Biochemist: A lysine stands out at the end of one helix on this target, with a hydrophobic patch and an acidic loop nearby. The target is a CRISPR-associated protein from Parabacteroides, or possibly one domain of it.

Its sequence is: MFINLSNHPSTNWSEKQLADARQYGDIVEYPFPDIPATEGEGYVASLSMEYAHEIIERYDPSEDVVHIMGEMCFSFALVRLLRKSGFVCVASTSERIVKEDRPGHKEVFFNFIRFRQYGFL

The starting minibinder, 86 residues long, is: MSEEFLRALAELERHAEKARRAVERKRREVEGDEEKAEKVEKAKRFFRVVDAVKLAGLADPDDEAIALYRIVVKRLKRIRRELREL

Here is the predicted structure of the unmutated complex.
């Protein structure tokens, strides 16, 4: 399975992103938690441990890949825990495309490029 | 290494050994039942997590490693319970 733990549901993905994700396995939505800006390190640590526990309980690192994108402190903590448990964790990459369609007006687009592994070194 | 880490490692190893024995015993018990045998093989695959977590903790024996060891022990206990009921 390809576990989408991100703020970007796969229903909003391009055909390329869907096709690339399906090479890892069937896409499963795993909602990214809200990380209130007012919460501190203890909240993030506890929540990341809770998410790691649930993922280790449900999934198999030899078959399942975890896509993690969202609040940086939680994401970093969770990636550390999951990688120590043998999971492959990936993020999406995109190109920032700036188009000036009229003088003084710029539009910014993000175009999915690939999945990239966390901490592959 | 802290005493707490060494205790967590000992608990992990103890429960892993019990779970490996339970898997092997159940595998022989259900050999002729394809559906049950598949569930036993699924349980056996969890030892990849056990091995990975154990090695990561030995490389970096900190509070995070202790917490992961405890998570894995909880799953090993659940696996043994599920095998008894299979």
């Amino acid at each position: 399975m390809f576990i989408n733990l991100s703020n970007h549901p796969s229903t909003n993905w391009s055909e390329k992103q869907l096709a690339d994700a399906r090479q890892y396995g069937d896409i499963v939505e795993y909602p990214f938690p809200d990380i209130p800006a007012t919460e501190g390190e203890g909240y993030v640590a506890s929540l990341s441990m809770e998410y790691a526990h649930e993922i280790i309980e449900r999934y198999d690192p030899s078959e399942d890949v975890v896509h993690i994108m969202g609040e940086m402190c939680f994401s970093f903590a969770l990636v550390r825990l999951l990688r120590k448990s043998g999971f492959v964790c990936v993020a999406s990459t995109s190109e920032r495309i700036v188009k000036e369609d009229r003088p003084g007006h710029k539009e910014v687009f993000f175009n999915f490029i690939r999945f990239r592994q966390y901490g592959f070194l | 290494m802290s005493e707490e880490f060494l205790r967590a490692l000992a608990e992990l190893e103890r429960h892993a050994e019990k779970a490996r024995r339970a898997v092997e015993r159940k595998r022989r018990e259900v050999e002729g039942d394809e559906e049950k045998a598949e569930k036993v093989e699924k349980a056996k695959r969890f030892f990849r997590v056990v091995d990975a977590v154990k090695l990561a903790g030995l490389a970096d024996p900190d509070d995070e490693a202790i917490a992961l060891y405890r998570i894995v022990v909880k799953r090993l206990k659940r696996i043994r319970r599920e095998l008894r009921e299979l």

How do the two meet?

Structural biologist: All structures here, and all gains or losses in binding, are computed rather than measured. The binder's second and third helices lie across the site, covering the target's M49, I56 and L81. Around them, charged binder residues meet the target's basic R80 and K84 and its acidic E57, D60 and E63.

Biochemist: So if I introduce V53->T into the binder, does binding go down?

Structural biologist: Yes, it is predicted to drop. V53, on the second helix, rests against the target's S85, and with threonine no reliable binding pose emerges. The two side chains are similar in size, so the likely cost is putting a hydroxyl where a methyl group fits. The starting design remains the current lead.

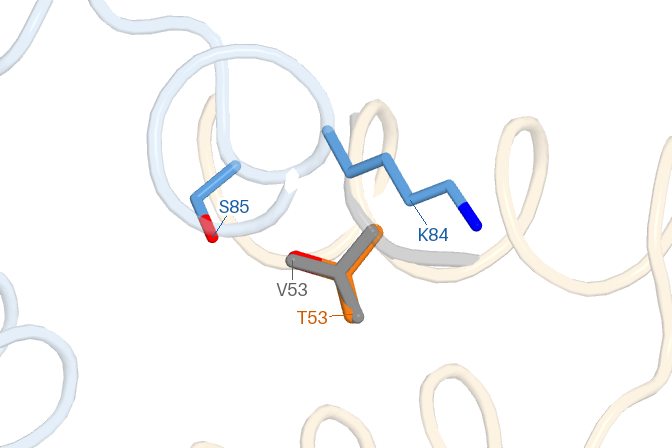
V53->T overlaid on the earlier pose near target K84 and S85, with the old side chain gray, the new one orange and target residues blue. In every panel, a dashed line is a polar contact in that particular model; some don't hold up in repeat predictions, and the text doesn't count them.

Biochemist: Weaker or stronger: the binder with E64->V + I71->L + R75->N?

Structural biologist: Weaker, by prediction. On the third helix, E64 forms salt bridges with the target's R80 and K84, I71 lies against its M49, H53 and I56, and R75 pairs with its E57. The variant cannot be placed with confidence. Losing both charges plausibly hurts, but the three effects can't be separated.

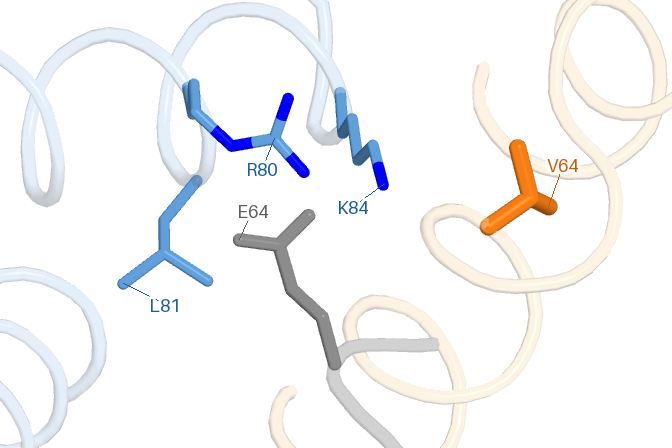
E64->V overlaid on the earlier pose beside target R80, L81 and K84.

Biochemist: Explain how R48->I + V49->G changes binding.

Structural biologist: It erodes predicted binding. On the second helix, R48 hydrogen-bonds to the target's S62 and V49 leans on its P61. Isoleucine cannot make that bond, and glycine removes packing while loosening a helix. Either could explain why the pose becomes uncertain.

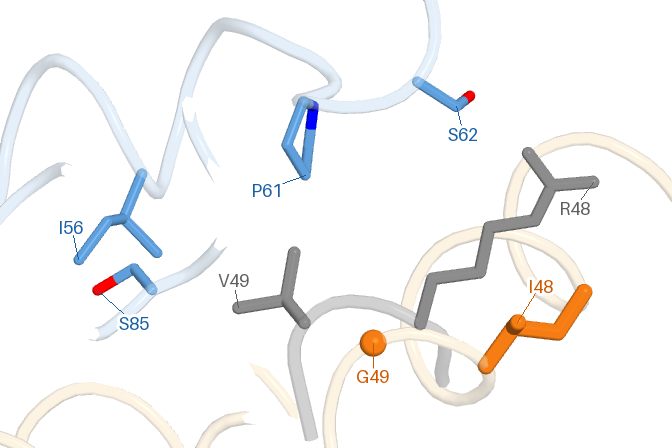
R48->I + V49->G overlaid on the earlier pose near target I56, P61, S62 and S85.

Biochemist: If I introduce R78->K, does binding go down?

Structural biologist: No, it is expected to hold about steady. Lysine preserves this third-helix position's salt bridge with the target's E57, suggesting that either positive side chain serves. The binder's K74 also settles against the target's H53, but with no clear gain, the replacement is not kept.

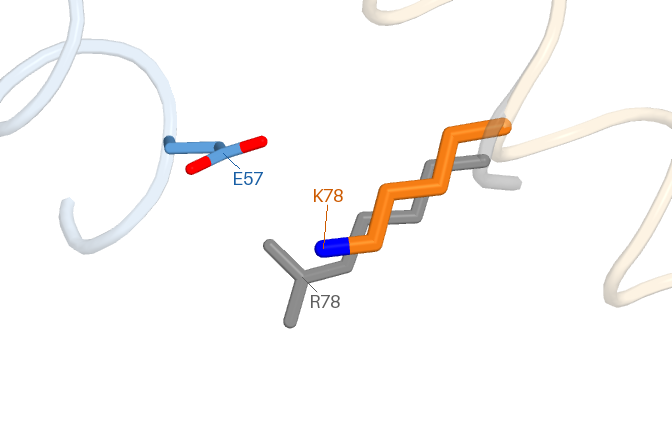
R78->K beside target E57.

Biochemist: Weaker or stronger with the binder's A52->Q + D60->E?

Structural biologist: Stronger, in the prediction. A52 touches the target's S85, and glutamine reaches its G86 too. In the binder's loop, D60 only grazes the target's K84, whereas the longer glutamate forms a salt bridge with it. The binder's R48 stops packing against the target's S62. The new bridge is a plausible reason, though neither replacement is tested alone. This becomes the current lead.

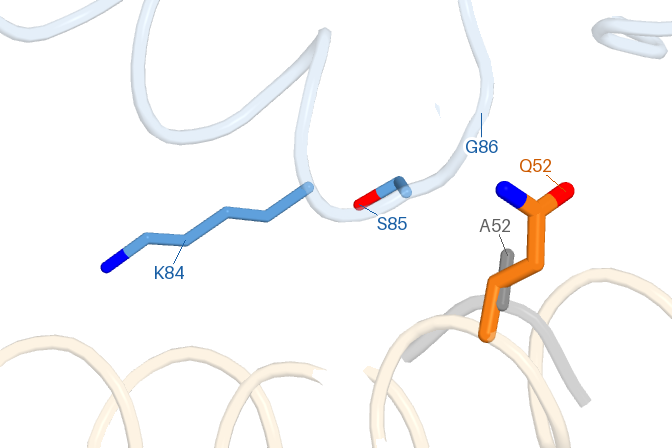
A52->Q beside target K84, S85 and G86.

Biochemist: How does Q52->D + E64->D + A67->E change that lead's binding?

Structural biologist: It sharply erodes modelled binding, leaving no dependable pose. Q52 contacts the target's S85 and G86, E64 bridges its R80 and K84, and A67, on the third helix, sits against its M49. Aspartate at 64 may fall short of its partners, while the other replacements put charges against uncharged residues.

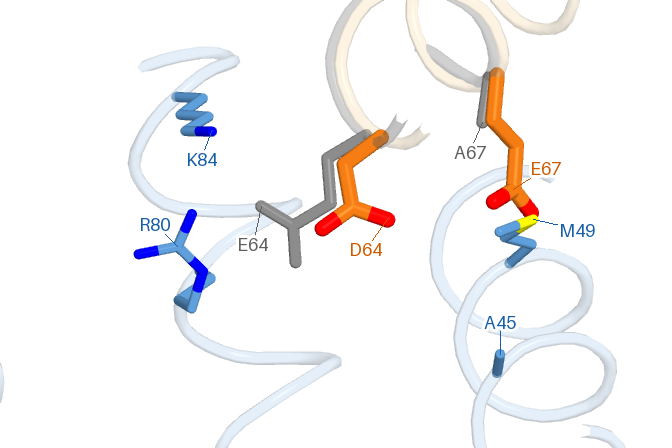
E64->D + A67->E overlaid on the earlier pose near target A45, M49, R80 and K84.

Biochemist: So if I introduce D62->Q, does binding go down?

Structural biologist: Yes, the predicted drop is large, and the pose becomes unreliable. This binder loop residue only brushes the target's R80 and K84, so direct contacts don't explain it. Its negative charge may attract that basic pair, or aspartate may help shape the loop.

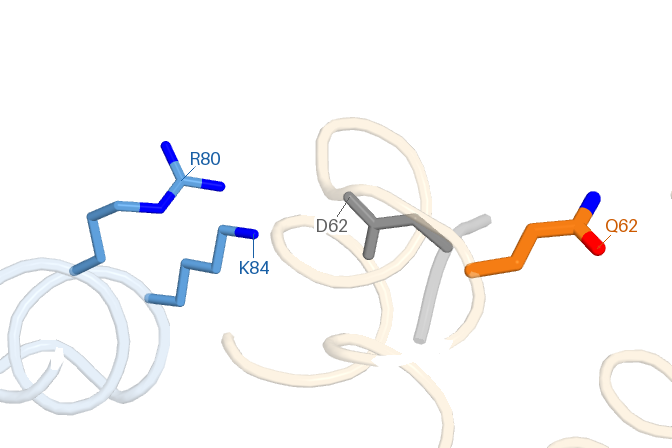
D62->Q overlaid on the earlier pose near target R80 and K84.

Biochemist: Weaker or stronger: the binder with R75->H?

Structural biologist: Far weaker, as computed. R75 lies against the target's E57 and forms a salt bridge with it, while the variant finds no convincing placement. Histidine is shorter and mostly neutral, so it probably cannot sustain that pairing.

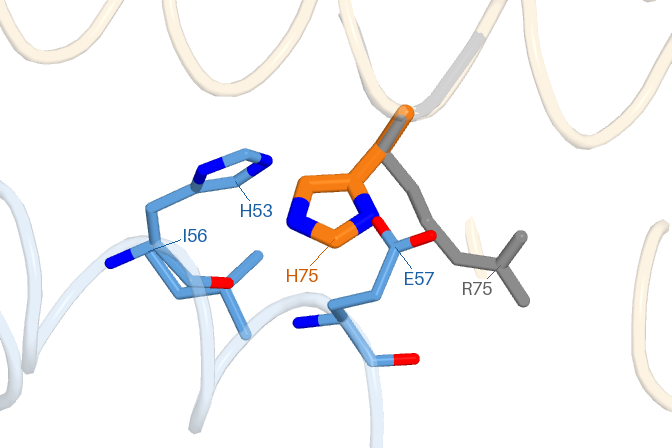
R75->H overlaid on the earlier pose near target H53, I56 and E57.

Biochemist: Explain briefly what A56->L + L68->R + R75->M does.

Structural biologist: It greatly reduces predicted binding, and the pose is unresolved. A56 on the second helix and L68 on the third both touch the target's K84, with L68 also against its L81. Leucine may crowd position 56, arginine brings positive charge beside that lysine, and methionine gives up the bridge to the target's E57. Any of these could contribute.

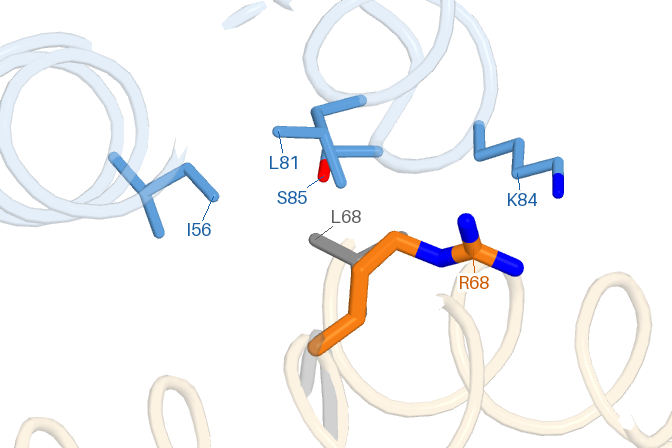
L68->R overlaid on the earlier pose near target I56, L81, K84 and S85.

Biochemist: And if I introduce R75->M alone, does binding go down?

Structural biologist: Yes, it is predicted to fall steeply, again without a trustworthy pose. Methionine is long and flexible but uncharged, so packing against the target's E57 seems insufficient. This replacement could by itself account for the previous round, leaving the other two unjudged.

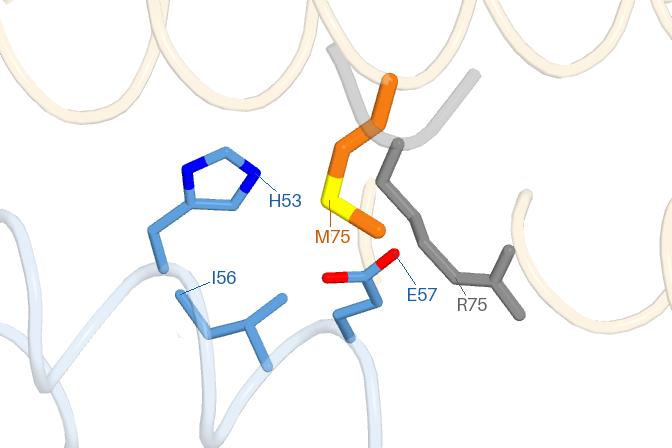
R75->M beside target H53, I56 and E57.

Biochemist: Weaker or stronger with R45->E + R75->P?

Structural biologist: Much weaker in the prediction, with no settled pose. R45, on the second helix, bridges the target's D60 and E63, which would be expected to repel glutamate. Proline removes the pairing with the target's E57 and may also distort the third helix.

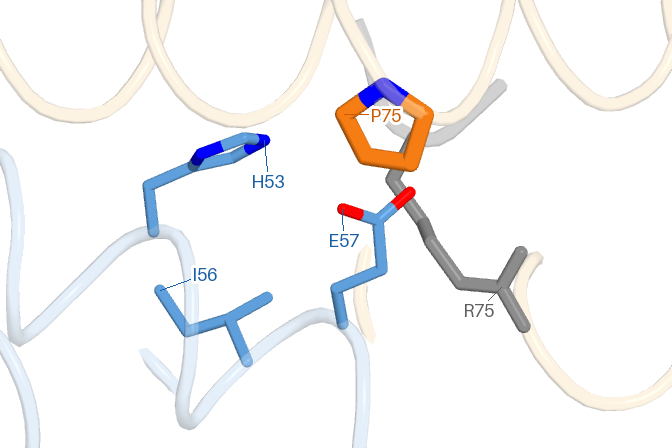
R75->P beside target H53, I56 and E57.

Biochemist: How does R45->V + R75->L + R78->K change binding?

Structural biologist: It cuts computed binding severely, and the placement becomes doubtful. These three arginines all pair with the target's acidic residues. Lysine at 78 is tolerated in the starting design, so suspicion falls on the two hydrophobic replacements, which cannot form salt bridges.

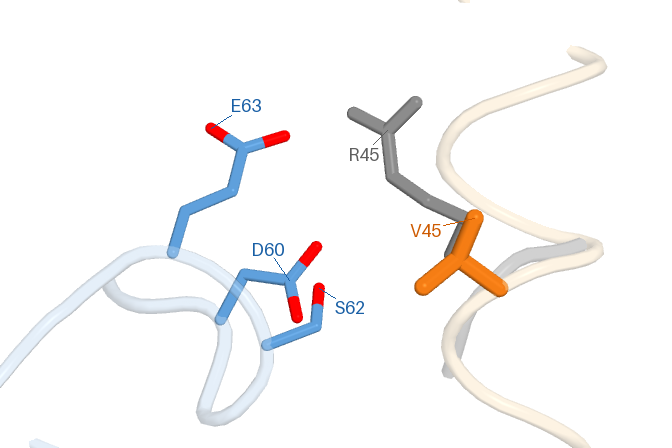
R45->V overlaid on the earlier pose near target D60, S62 and E63.

Biochemist: If I introduce A56->E + A67->M + K74->W, does binding go down?

Structural biologist: Yes, a large drop is predicted. The alanines fit against the target's K84 and M49, respectively, while K74, on the third helix, skims its H53. Each replacement adds bulk, so crowding is plausible, but there is no firm pose to confirm it.

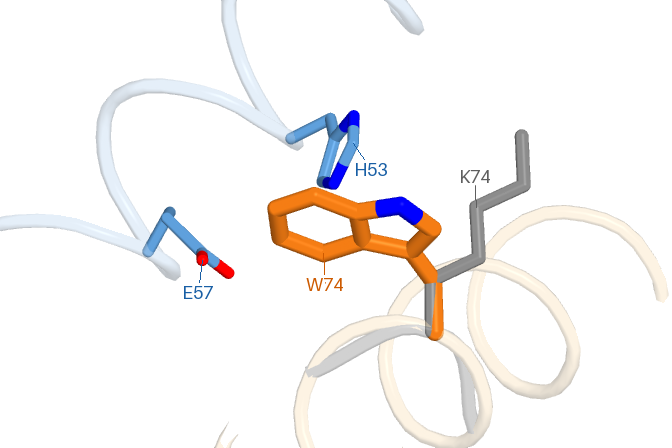
K74->W overlaid on the earlier pose near target H53 and E57.

Biochemist: Weaker or stronger: the binder with R75->Q?

Structural biologist: Weaker by prediction, though less drastically than with histidine or methionine. Glutamine cannot keep the salt bridge with the target's E57. Its flexible reach and amide might allow a compensating hydrogen bond, but the pose is too uncertain to tell.

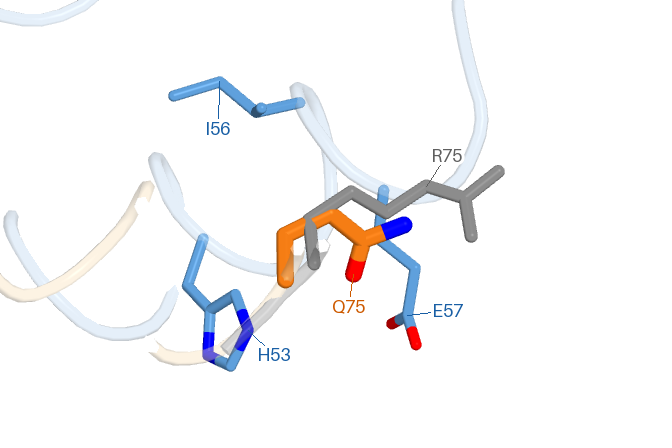
R75->Q beside target H53, I56 and E57.

Biochemist: Explain what A56->I + E64->A + R78->K does.

Structural biologist: It strongly erodes expected binding, leaving no clear pose. Alanine at 64 cannot bridge the target's R80 and K84, and branched isoleucine at 56 may crowd that same lysine. Both seem likelier causes than lysine at 78, which keeps its charge.

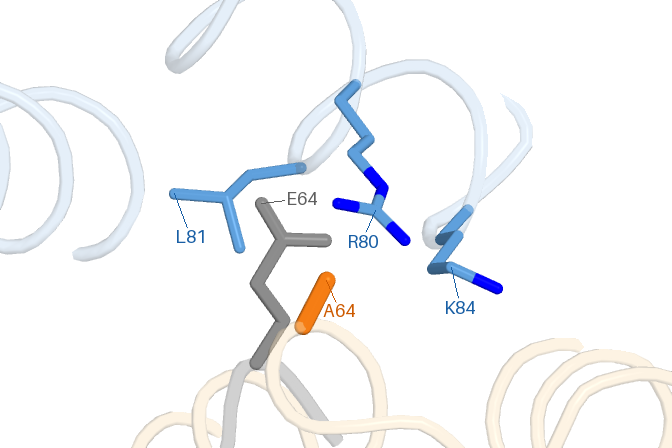
E64->A beside target R80, L81 and K84.

Biochemist: So if I introduce R75->K, does binding go down?

Structural biologist: No, it is predicted to go up substantially. Lysine still lies against the target's E57, but in place of arginine's salt bridge it hydrogen-bonds to the backbone of the target's I56 and E57. The binder's R78 loses its packing against that glutamate. Lysine's compact charged tip probably suits the carbonyls exposed at the end of this target helix, which would also fit the poor showing of neutral residues. This is now the current lead, with Q52 and E60 retained.

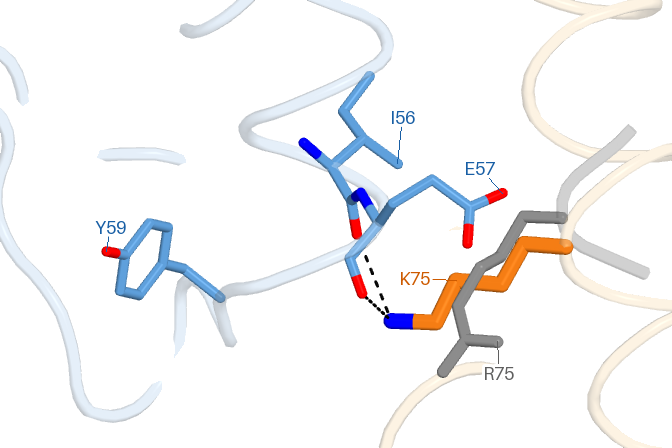
R75->K beside target I56, E57 and Y59.

Biochemist: Weaker or stronger with Q52->A + L55->R + Y69->M?

Structural biologist: Stronger, as modelled. In the current lead, Q52 only grazes the target's R83 through G86, whereas alanine nestles against its S85. Positions 55 and 69, on the second and third helices, have no consistent target contact before or after.

Elsewhere, the binder's V53 gains a backbone-to-backbone hydrogen bond with the target's K84, and R48 and I71 gain packing against the target's S62 and M49, respectively. K75 loses its bond to the target's I56. The helices may sit slightly differently, but no single replacement can take the credit. All three carry forward.

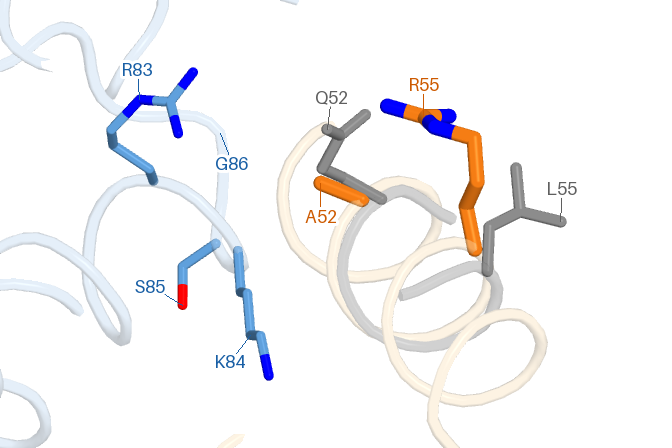
Q52->A + L55->R with target R83, K84, S85 and G86.

Biochemist: How does E64->K + K75->R change binding?

Structural biologist: It weakens predicted binding drastically, and no credible pose remains. Lysine at 64 puts a positive charge where glutamate bridges the target's R80 and K84, probably causing repulsion. K75, which here engages both the backbone and the charge of the target's E57, reverts to the less favored arginine. Both may contribute, and the current lead stands.

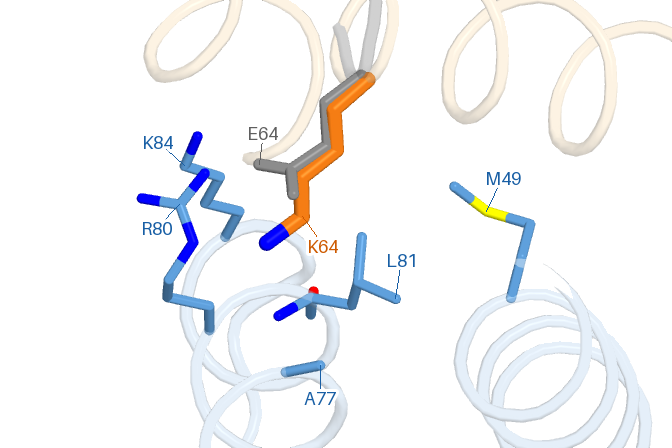
E64->K overlaid on the earlier pose near target M49, A77, R80, L81 and K84.

Biochemist: Which design comes out best overall?

Structural biologist: The one carrying L55->R + D60->E + Y69->M + R75->K, with alanine at 52 as in the start. It is predicted to bind far better than the starting design, and its interface is modelled with confidence.

Its sequence is: MSEEFLRALAELERHAEKARRAVERKRREVEGDEEKAEKVEKAKRFFRVVDAVKRAGLAEPDDEAIALMRIVVKKLKRIRRELREL

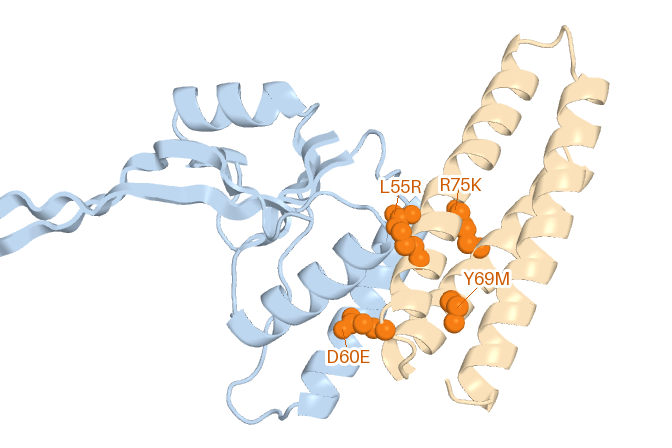
The whole final complex, with the target pale blue, the binder pale orange and side chains that differ from the start as orange spheres.

Biochemist: What does this target want from a binder?

Structural biologist: The predictions favor complementary charges around a snug nonpolar center. Facing the target's acidic side, they favor positive residues: arginine at 45 for the target's D60 and E63, arginine or lysine at 78 for its E57, and, most clearly, lysine at 75 for that glutamate and its backbone. Facing the target's R80 and K84, they favor the binder's acidic E60, D62 and E64, though only D62 is tested alone.

In between, the binder's F46, V49, V53, L68 and I71 supply hydrophobic packing, and alanines at 52, 56 and 67 allow a close approach. The predictions argue against a neutral residue at 75, glutamine at 62 and threonine at 53. More tentatively, since those replacements come in groups, they disfavor losing or reversing the charges at 45 and 64, adding bulk at 56 and 67, and putting charge into the nonpolar center.